User: The target is a type II toxin-antitoxin system RelE/ParE family toxin from Gammaproteobacteria.

Target sequence: MANYPLRFQSRAEKDLAGLPRKDQIHIIKGITALQNNLFGDIKKLKSTHPEYRLRVGDYRILFEIVDSIIIIHRVGHRREIYR

Starting nanobody, numbered sequentially along its chain: QVQLVESGGGSVQAGGSLRLSCAASGYVFELQRIAWFRQAPGKGDERVAVIEPINSFTNYADSVKGRFTISQDNAKNTVYLQMNSLKPEDTALYYCASGRFGSSARRFRNWGQGTQVTVSS

This is the structural model for those sequences.
């Protein structure tokens, strides 16, 4: 049973703080699920850093894994995060 | 800026109960590490209980274990301290503080003004 520690970049915390409260709760639930053997709708992005994307509803969470630590870089709406 | 406002203090006879509230605003509640401290007259500060919502972690001072319970309501951005079986030695100014979860220093950067609890025999 793998349990990955979480870290949030300051930008990711700021991203979350700007979202409606219901969306913050939903996104955080999805992020905490990553801690359990990387559970979630994950995609590896080509030629990008951070290289992983988690999908939670209309939101995308950009992250990397370094030394078994999940580092959350960005949180954004699907219409905005890829442009 | 995180703002913390305590409430629920008051006077109660020994053996009684009180529930304190710590309302947080201005930041993502789940990313906080929130603690209750107390300062009795003539004594230093004592960390009574701590909660990290995102990790479902709680911890208590030995002096209050089994009597006090810290909990959270994420919808209300509020942390509670349920205090049962109160003793005169629990008389203190109770205040909450917040810091960043996962910090190795376990520092608290934001402090509330406090709410007074008085337990009479």
């Amino acid at each position: 049973m793998a349990n990955y520690p979480l870290r949030f970049q300051s930008r990711a915390e700021k991203d979350l703080a700007g979202l409606p409260r219901k969306d913050q709760i939903h996104i955080i639930k999805g992020i905490t699920a990553l801690q359990n053997n990387l559970f979630g709708d994950i995609k590896k992005l080509k030629s990008t850093h951070p290289e992983y994307r988690l999908r939670v509803g209309d939101y995308r969470i950009l992250f990397e894994i370094v030394d078994s630590i999940i580092i959350i870089h960005r949180v954004g709406h699907r219409r905005e995060i890829y442009r | 800026q995180v703002q913390l406002v305590e409430s629920g203090g008051g006077s109660v006879q020994a053996g009684g109960s009180l529930r304190l509230s710590c309302a947080a605003s201005g930041y993502v509640f789940e990313l906080q590490r929130i603690a209750w401290f107390r300062q009795a007259p003539g004594k230093g500060d004592e960390r009574v209980a701590v909660i990290e919502p995102i990790n479902s972690f709680t911890n208590y001072a030995d002096s209050v274990k089994g009597r006090f319970t810290i909990s959270q309501d994420n919808a209300k951005n509020t942390v509670y301290l349920q205090m049962n079986s109160l003793k005169p030695e629990d008389t203190a100014l109770y205040y909450c503080a917040s810091g960043r979860f996962g910090s190795s220093a376990r520092r608290f950067r934001n402090w509330g003004q406090g709410t007074q609890v008085t337990v009479s025999s």

Expert: All the structures and binding outcomes here come from modelling, not measurement.

User: How does Tyr27→Val affect the thermodynamic favourability of binding?

Expert: It is predicted to rise. Neither side chain at this CDR1 position keeps contact with the target, though the binder's Arg100 now rests against target Glu13, its salt-bridge partner. Any benefit is presumably indirect. This variant becomes the parent.

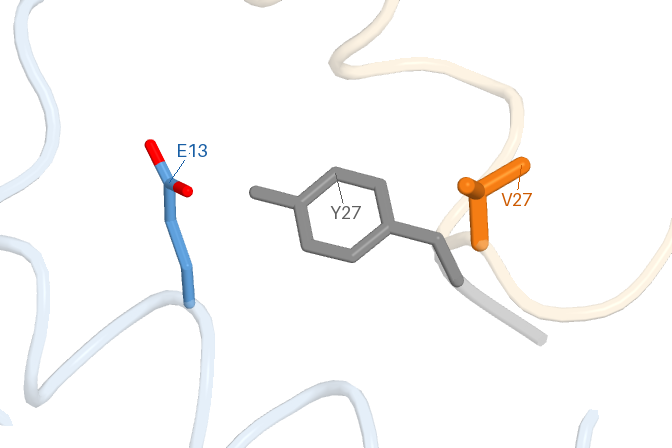
Tyr27→Val with target Glu13, showing the old side chain in gray, the new in orange and target residues in blue. In every panel, a dashed line is a polar contact in that particular model; the text goes by what most predictions agree on, which may be fewer bonds.

User: Would Glu30→Leu/Arg100→Lys/Phe101→Ala compromise the binder's hold?

Expert: Yes, severely, by prediction, and no reliable complex emerges. In the parent, Glu30 pairs with target Arg21 and touches Ile28. In CDR3, Arg100 bonds to target Glu13 and the Phe8 backbone, while Phe101 covers target Leu6 and Phe8. The blame cannot be divided among them.

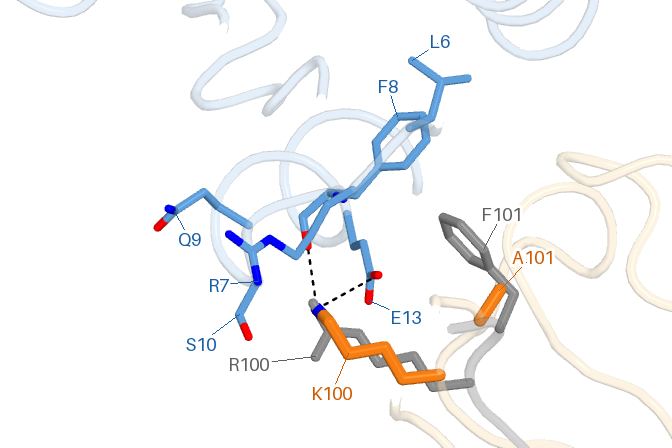
Arg100→Lys and Phe101→Ala with the target's Leu6, Phe8, Glu13 and neighbours.

User: What is the impact of Val28→Tyr/Leu31→Tyr/Asn55→Ile on the bound state?

Expert: It is predicted to be greatly destabilised, with no dependable placement. The parent's Val28 sits against target Leu16 and Ala17, Leu31 meets target Phe8 and Glu13, and Asn55 in CDR2 only grazes target Gln35. The tyrosines may be too bulky for CDR1.

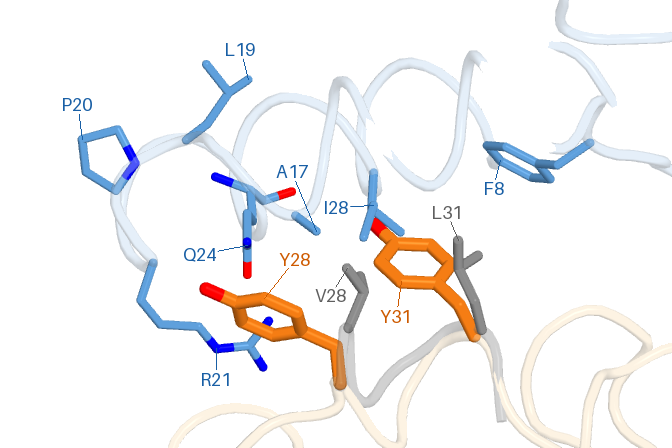
Leu31→Tyr and Val28→Tyr, laid onto the parent's pose, with target residues including Phe8, Ala17 and Ile28.

User: How does binding favourability respond to Leu31→Gly/Ile54→Met/Arg100→Asn?

Expert: The predicted fall is steep, and the binder's position is uncertain. Glycine removes the side chain facing target Phe8, and asparagine cannot form Arg100's salt bridge. Methionine replaces the branched CDR2 residue lying against target Leu6, Phe8 and Thr32. Any of these could contribute.

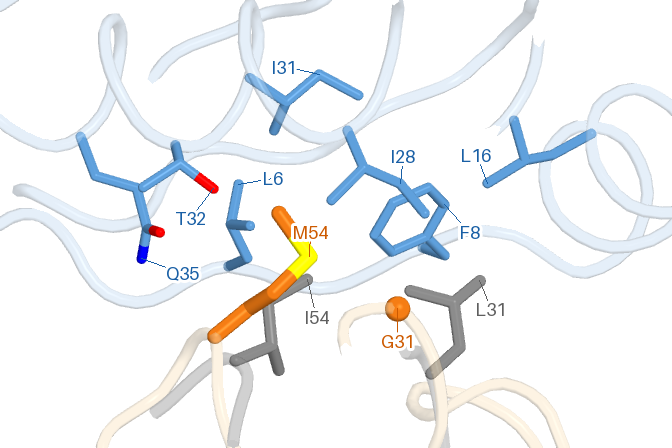
Ile54→Met and Leu31→Gly with target residues including Leu6, Phe8 and Thr32.

User: Would Glu30→Thr/Arg100→Ser/Phe101→Asp loosen the hold?

Expert: Yes, a weaker hold is predicted. Thr30 loses touch with the target, Ser100 only brushes target Phe8, and Asp101 only brushes target Arg7. Framework Asn74 and Asn77 also release target Arg21. New hydrogen bonds, from binder Gln32 to target Glu13 and binder Asn55 to the target's Leu6 backbone, apparently cannot replace the lost salt bridges and aromatic packing.

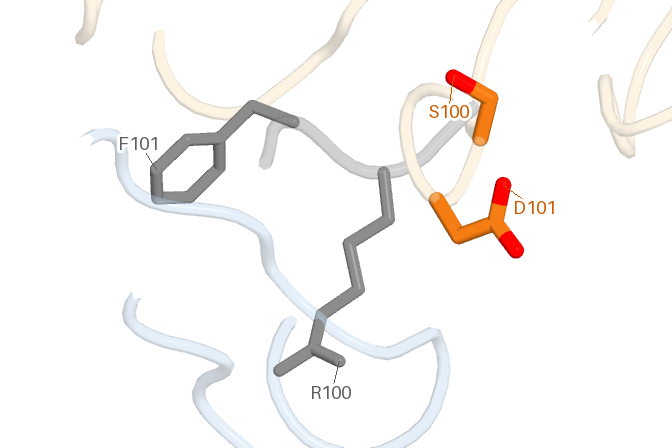
Arg100→Ser and Phe101→Asp, with the parent laid onto the new pose and no target residue near enough to draw.

User: What does Glu30→Met do to the bound state?

Expert: The model has it stabilised. Methionine gives up the salt bridge to target Arg21 but stays against target Ile28, which the binder's Leu31 and Ile54 now also reach. Ile54 leaves target Leu6, and Asn74 trades its bond to target Arg21 for contact with Ile25. Nonpolar packing around this helix seems worth more than an exposed charge pair. This is the new parent.

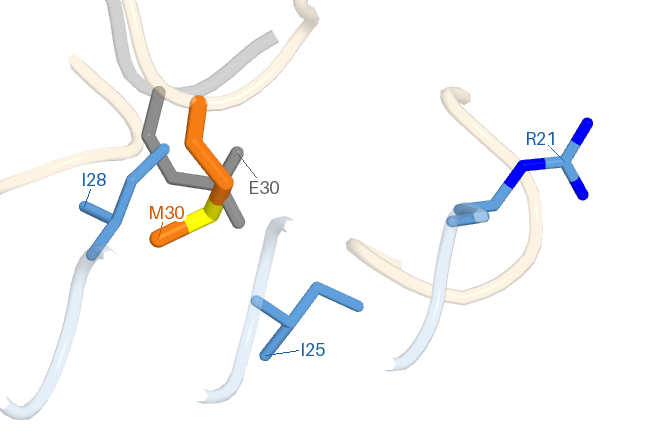
Glu30→Met with the target's Arg21, Ile25 and Ile28.

User: How is binding favourability affected by Phe57→Lys/Ala105→Pro?

Expert: It goes up in the prediction, and both mutations are kept. Neither position, in CDR2 and CDR3 respectively, engages the target before or after, although Met30 gains contact with target Ile25. Proline might stiffen its loop, but the contacts offer little explanation.

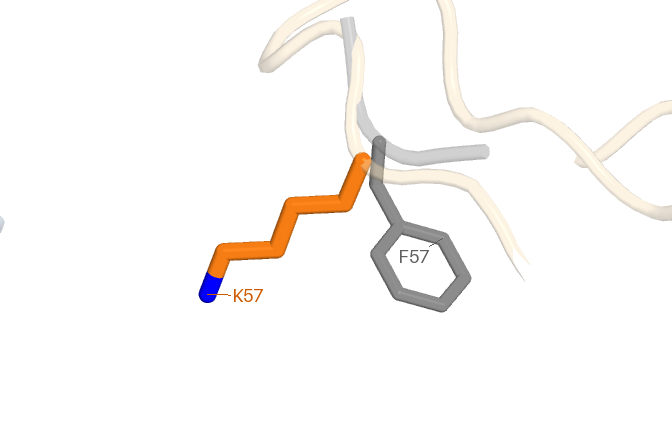
Phe57→Lys, with no target residue near enough to draw.

User: Would Gly102→Trp/Ser104→Pro/Phe108→Tyr compromise the hold?

Expert: Unlikely; it is predicted to tighten. Where glycine made no lasting contact, Trp102 spreads across target Arg7, Phe8 and Glu13. Pro104 and Tyr108 stay off the target, like their predecessors. Meanwhile, binder Met30, Leu31 and Ile54 let go of target Ile25, Glu13 and Phe8, respectively. The broad indole ring is the likeliest contributor, though it is not tested alone. All these mutations join the parent.

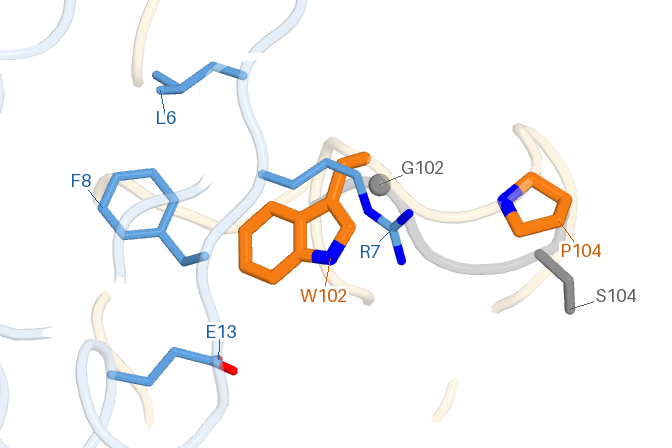
Gly102→Trp and Ser104→Pro with the target's Leu6, Arg7, Phe8 and Glu13.

User: How would you characterise the bound state with Ile54→Arg/Phe101→Leu?

Expert: Strongly destabilised, by prediction. Arg54 still touches target Ile28 and hydrogen-bonds to Gln35, but loses Thr32. Leu101 fails to keep the ring's contacts with target Leu6 and Phe8. The added polar bond appears to be a poor exchange for that packing.

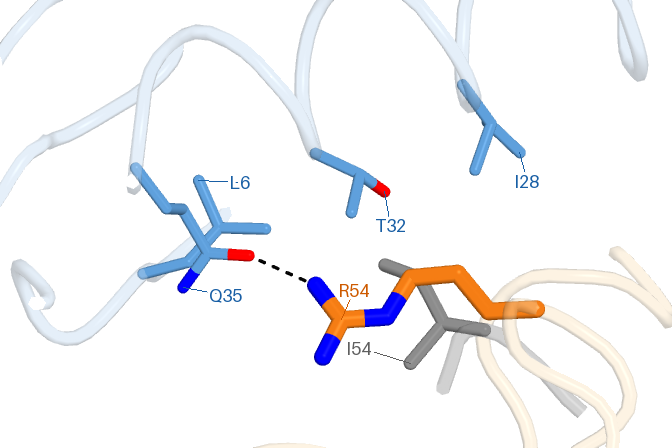
Ile54→Arg with the target's Leu6, Ile28, Thr32 and Gln35.

User: Where does Ile54→Thr/Phe101→Leu take binding favourability?

Expert: Sharply down, the model predicts. The smaller Thr54 keeps target Ile28 but not Thr32, and Leu101 again makes no lasting contact. The binder moves, pulling Val28 off target Leu16 and loosening the framework's contacts with target Arg21. The shared leucine is a suspect, but position 54 changes both times too.

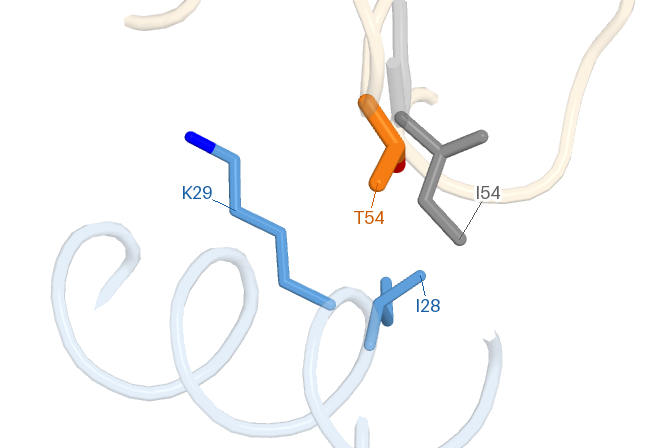
Ile54→Thr, with the parent laid onto the new pose, beside the target's Ile28 and Lys29.

User: Would Leu31→His/Lys57→Arg weaken the hold?

Expert: Yes, it is expected to weaken greatly. Leu31 lies against target Phe8 and Ile28, whereas histidine turns to target Leu16 and hydrogen-bonds to Glu13. The binder resettles, and Val28 and Met30 lose their original partners. Since position 57 remains off the target, the polar ring in a nonpolar site is the likelier cause.

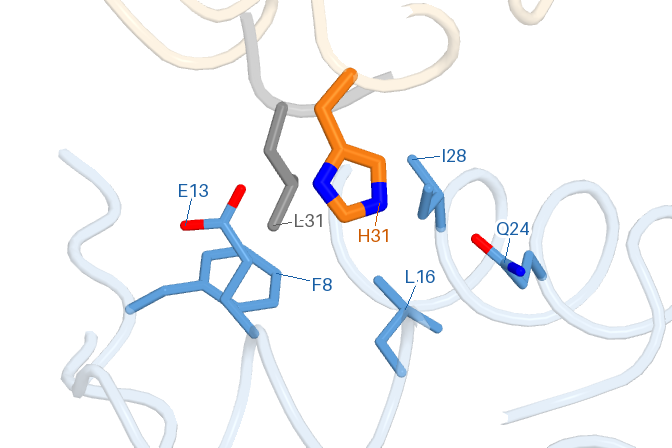
Leu31→His with target residues including Phe8, Glu13, Leu16 and Ile28.

User: How does the bound state fare with Ile54→Val/Trp102→Ile?

Expert: It is heavily destabilised in the model. Val54 keeps target Ile28 but swaps Thr32 for Lys29, and Ile102 retains only target Phe8. As the binder slides, Val28 leaves target Leu16 and Met30 leaves target Ile28. Both replacements are hydrophobic, which suggests that size and shape also matter.

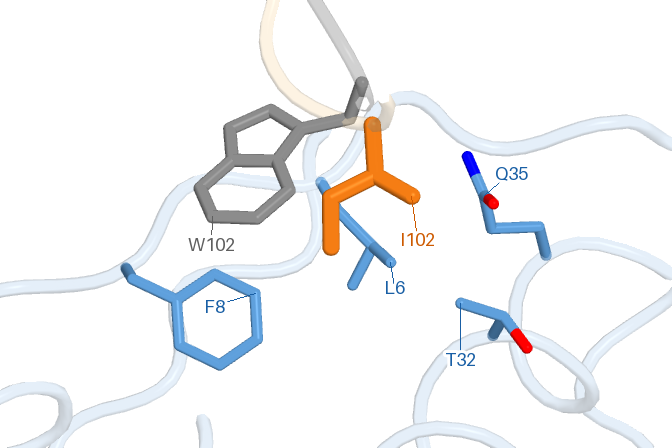
Trp102→Ile, with the parent laid onto the new pose, beside the target's Leu6, Phe8, Thr32 and Gln35.

User: What happens to binding favourability with Val28→Ile?

Expert: It is predicted to drop. Isoleucine touches target Leu16 and Ala17 just as valine does, so the contacts don't explain the result. Perhaps the extra carbon fits poorly against the helix.

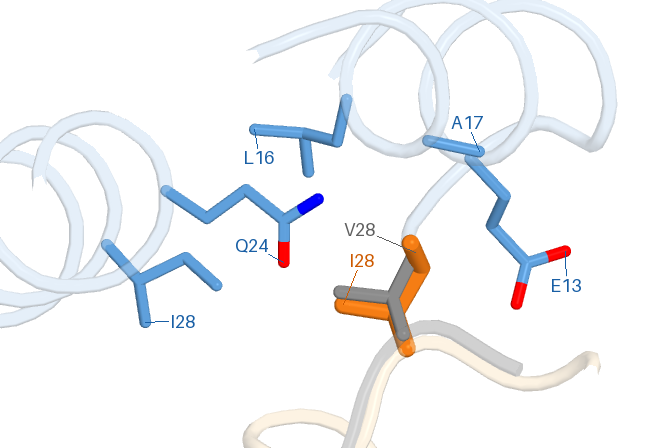
Val28→Ile with target residues including Leu16 and Ala17.

User: Would Val28→Thr/Leu31→Tyr/Phe101→Leu compromise the hold?

Expert: Yes, the predicted loss is large. Thr28 abandons target Leu16 and Ala17 to hydrogen-bond with Glu13. Tyr31 leaves target Phe8 and bonds to Gln24 and the Ala17 backbone, while Leu101 merely skims target Ile28. The binder is displaced, taking Met30 and Ile54 off target Ile28. The new polar bonds seem not to compensate.

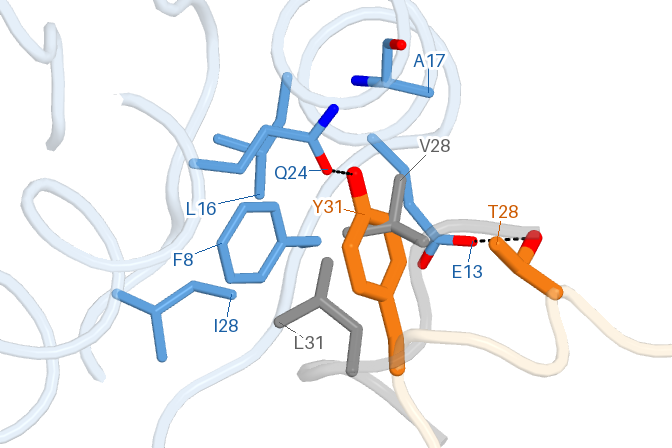
Leu31→Tyr and Val28→Thr with target residues including Glu13, Ala17 and Gln24.

User: What is the impact of Phe101→Ser on the bound state?

Expert: It is predicted to be destabilised. Small, polar serine loses the packing against target Leu6 and Phe8. With nothing else mutated, this is direct support for the ring's contribution.

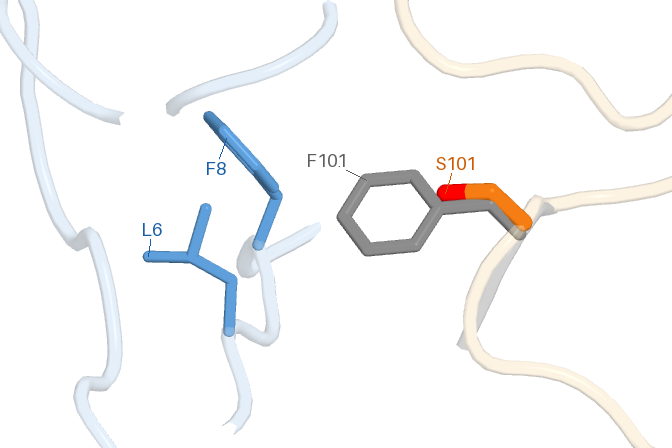
Phe101→Ser with the target's Leu6 and Phe8.

User: How does Leu31→Tyr/Phe101→Asp affect binding favourability?

Expert: It falls steeply in the prediction, which yields no trustworthy arrangement. The parent's Leu31 and Phe101 both touch target Phe8, so a bulkier ring and a charge probably disrupt that nonpolar patch from either side.

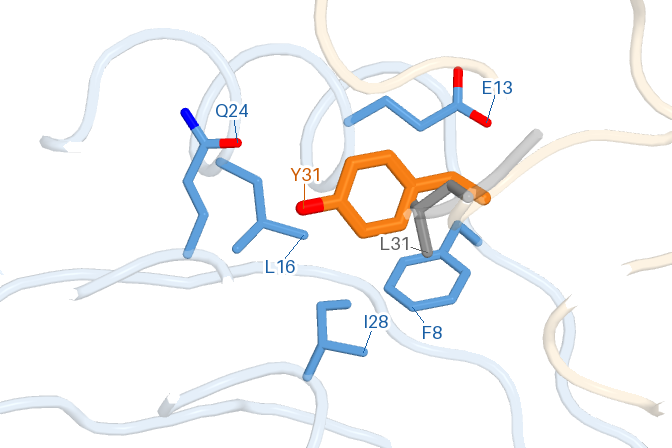
Leu31→Tyr with target residues including Phe8, Leu16 and Ile28.

User: Which design comes out best overall?

Expert: The one carrying Tyr27→Val/Glu30→Met/Phe57→Lys/Gly102→Trp/Ser104→Pro/Ala105→Pro/Phe108→Tyr. It is predicted to bind far better than the starting nanobody, and its interface is modelled with confidence.

Its sequence: QVQLVESGGGSVQAGGSLRLSCAASGVVFMLQRIAWFRQAPGKGDERVAVIEPINSKTNYADSVKGRFTISQDNAKNTVYLQMNSLKPEDTALYYCASGRFWSPPRRYRNWGQGTQVTVSS

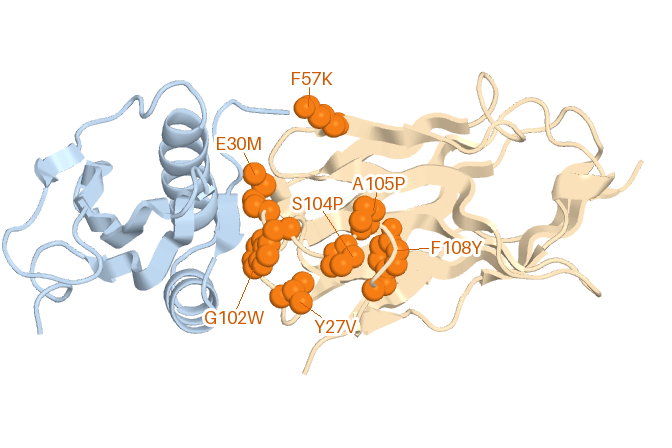
The whole final complex, with the target pale blue, the binder pale orange and side chains that differ from the start as orange spheres.

User: What does this target want from a binder?

Expert: The predictions favour well-fitted nonpolar side chains across its strand and helices. On the strand, that means aromatic rings from CDR3: Phe101 over target Leu6 and Phe8, and Trp102 over target Arg7, Phe8 and Glu13. On the helices, it means aliphatic residues: a compact Val28 against target Leu16 and Ala17, Met30 against target Ile28, Leu31 between target Phe8 and Ile28, and Ile54 against target Ile28 and Thr32.

Polar contacts complete the site. The binder's positive Arg100 pairs with target Glu13, and framework Ala75 and Asn77 hydrogen-bond to target Arg21, though none is tested alone. A salt bridge from position 30 to target Arg21 appears dispensable.

The predictions disfavour enlarging binder Val28 or replacing Phe101. Variants that alter Leu31 or Ile54, or shrink Trp102, also fare poorly, although always alongside other mutations. Above all, the models argue against giving up nonpolar packing to gain a hydrogen bond.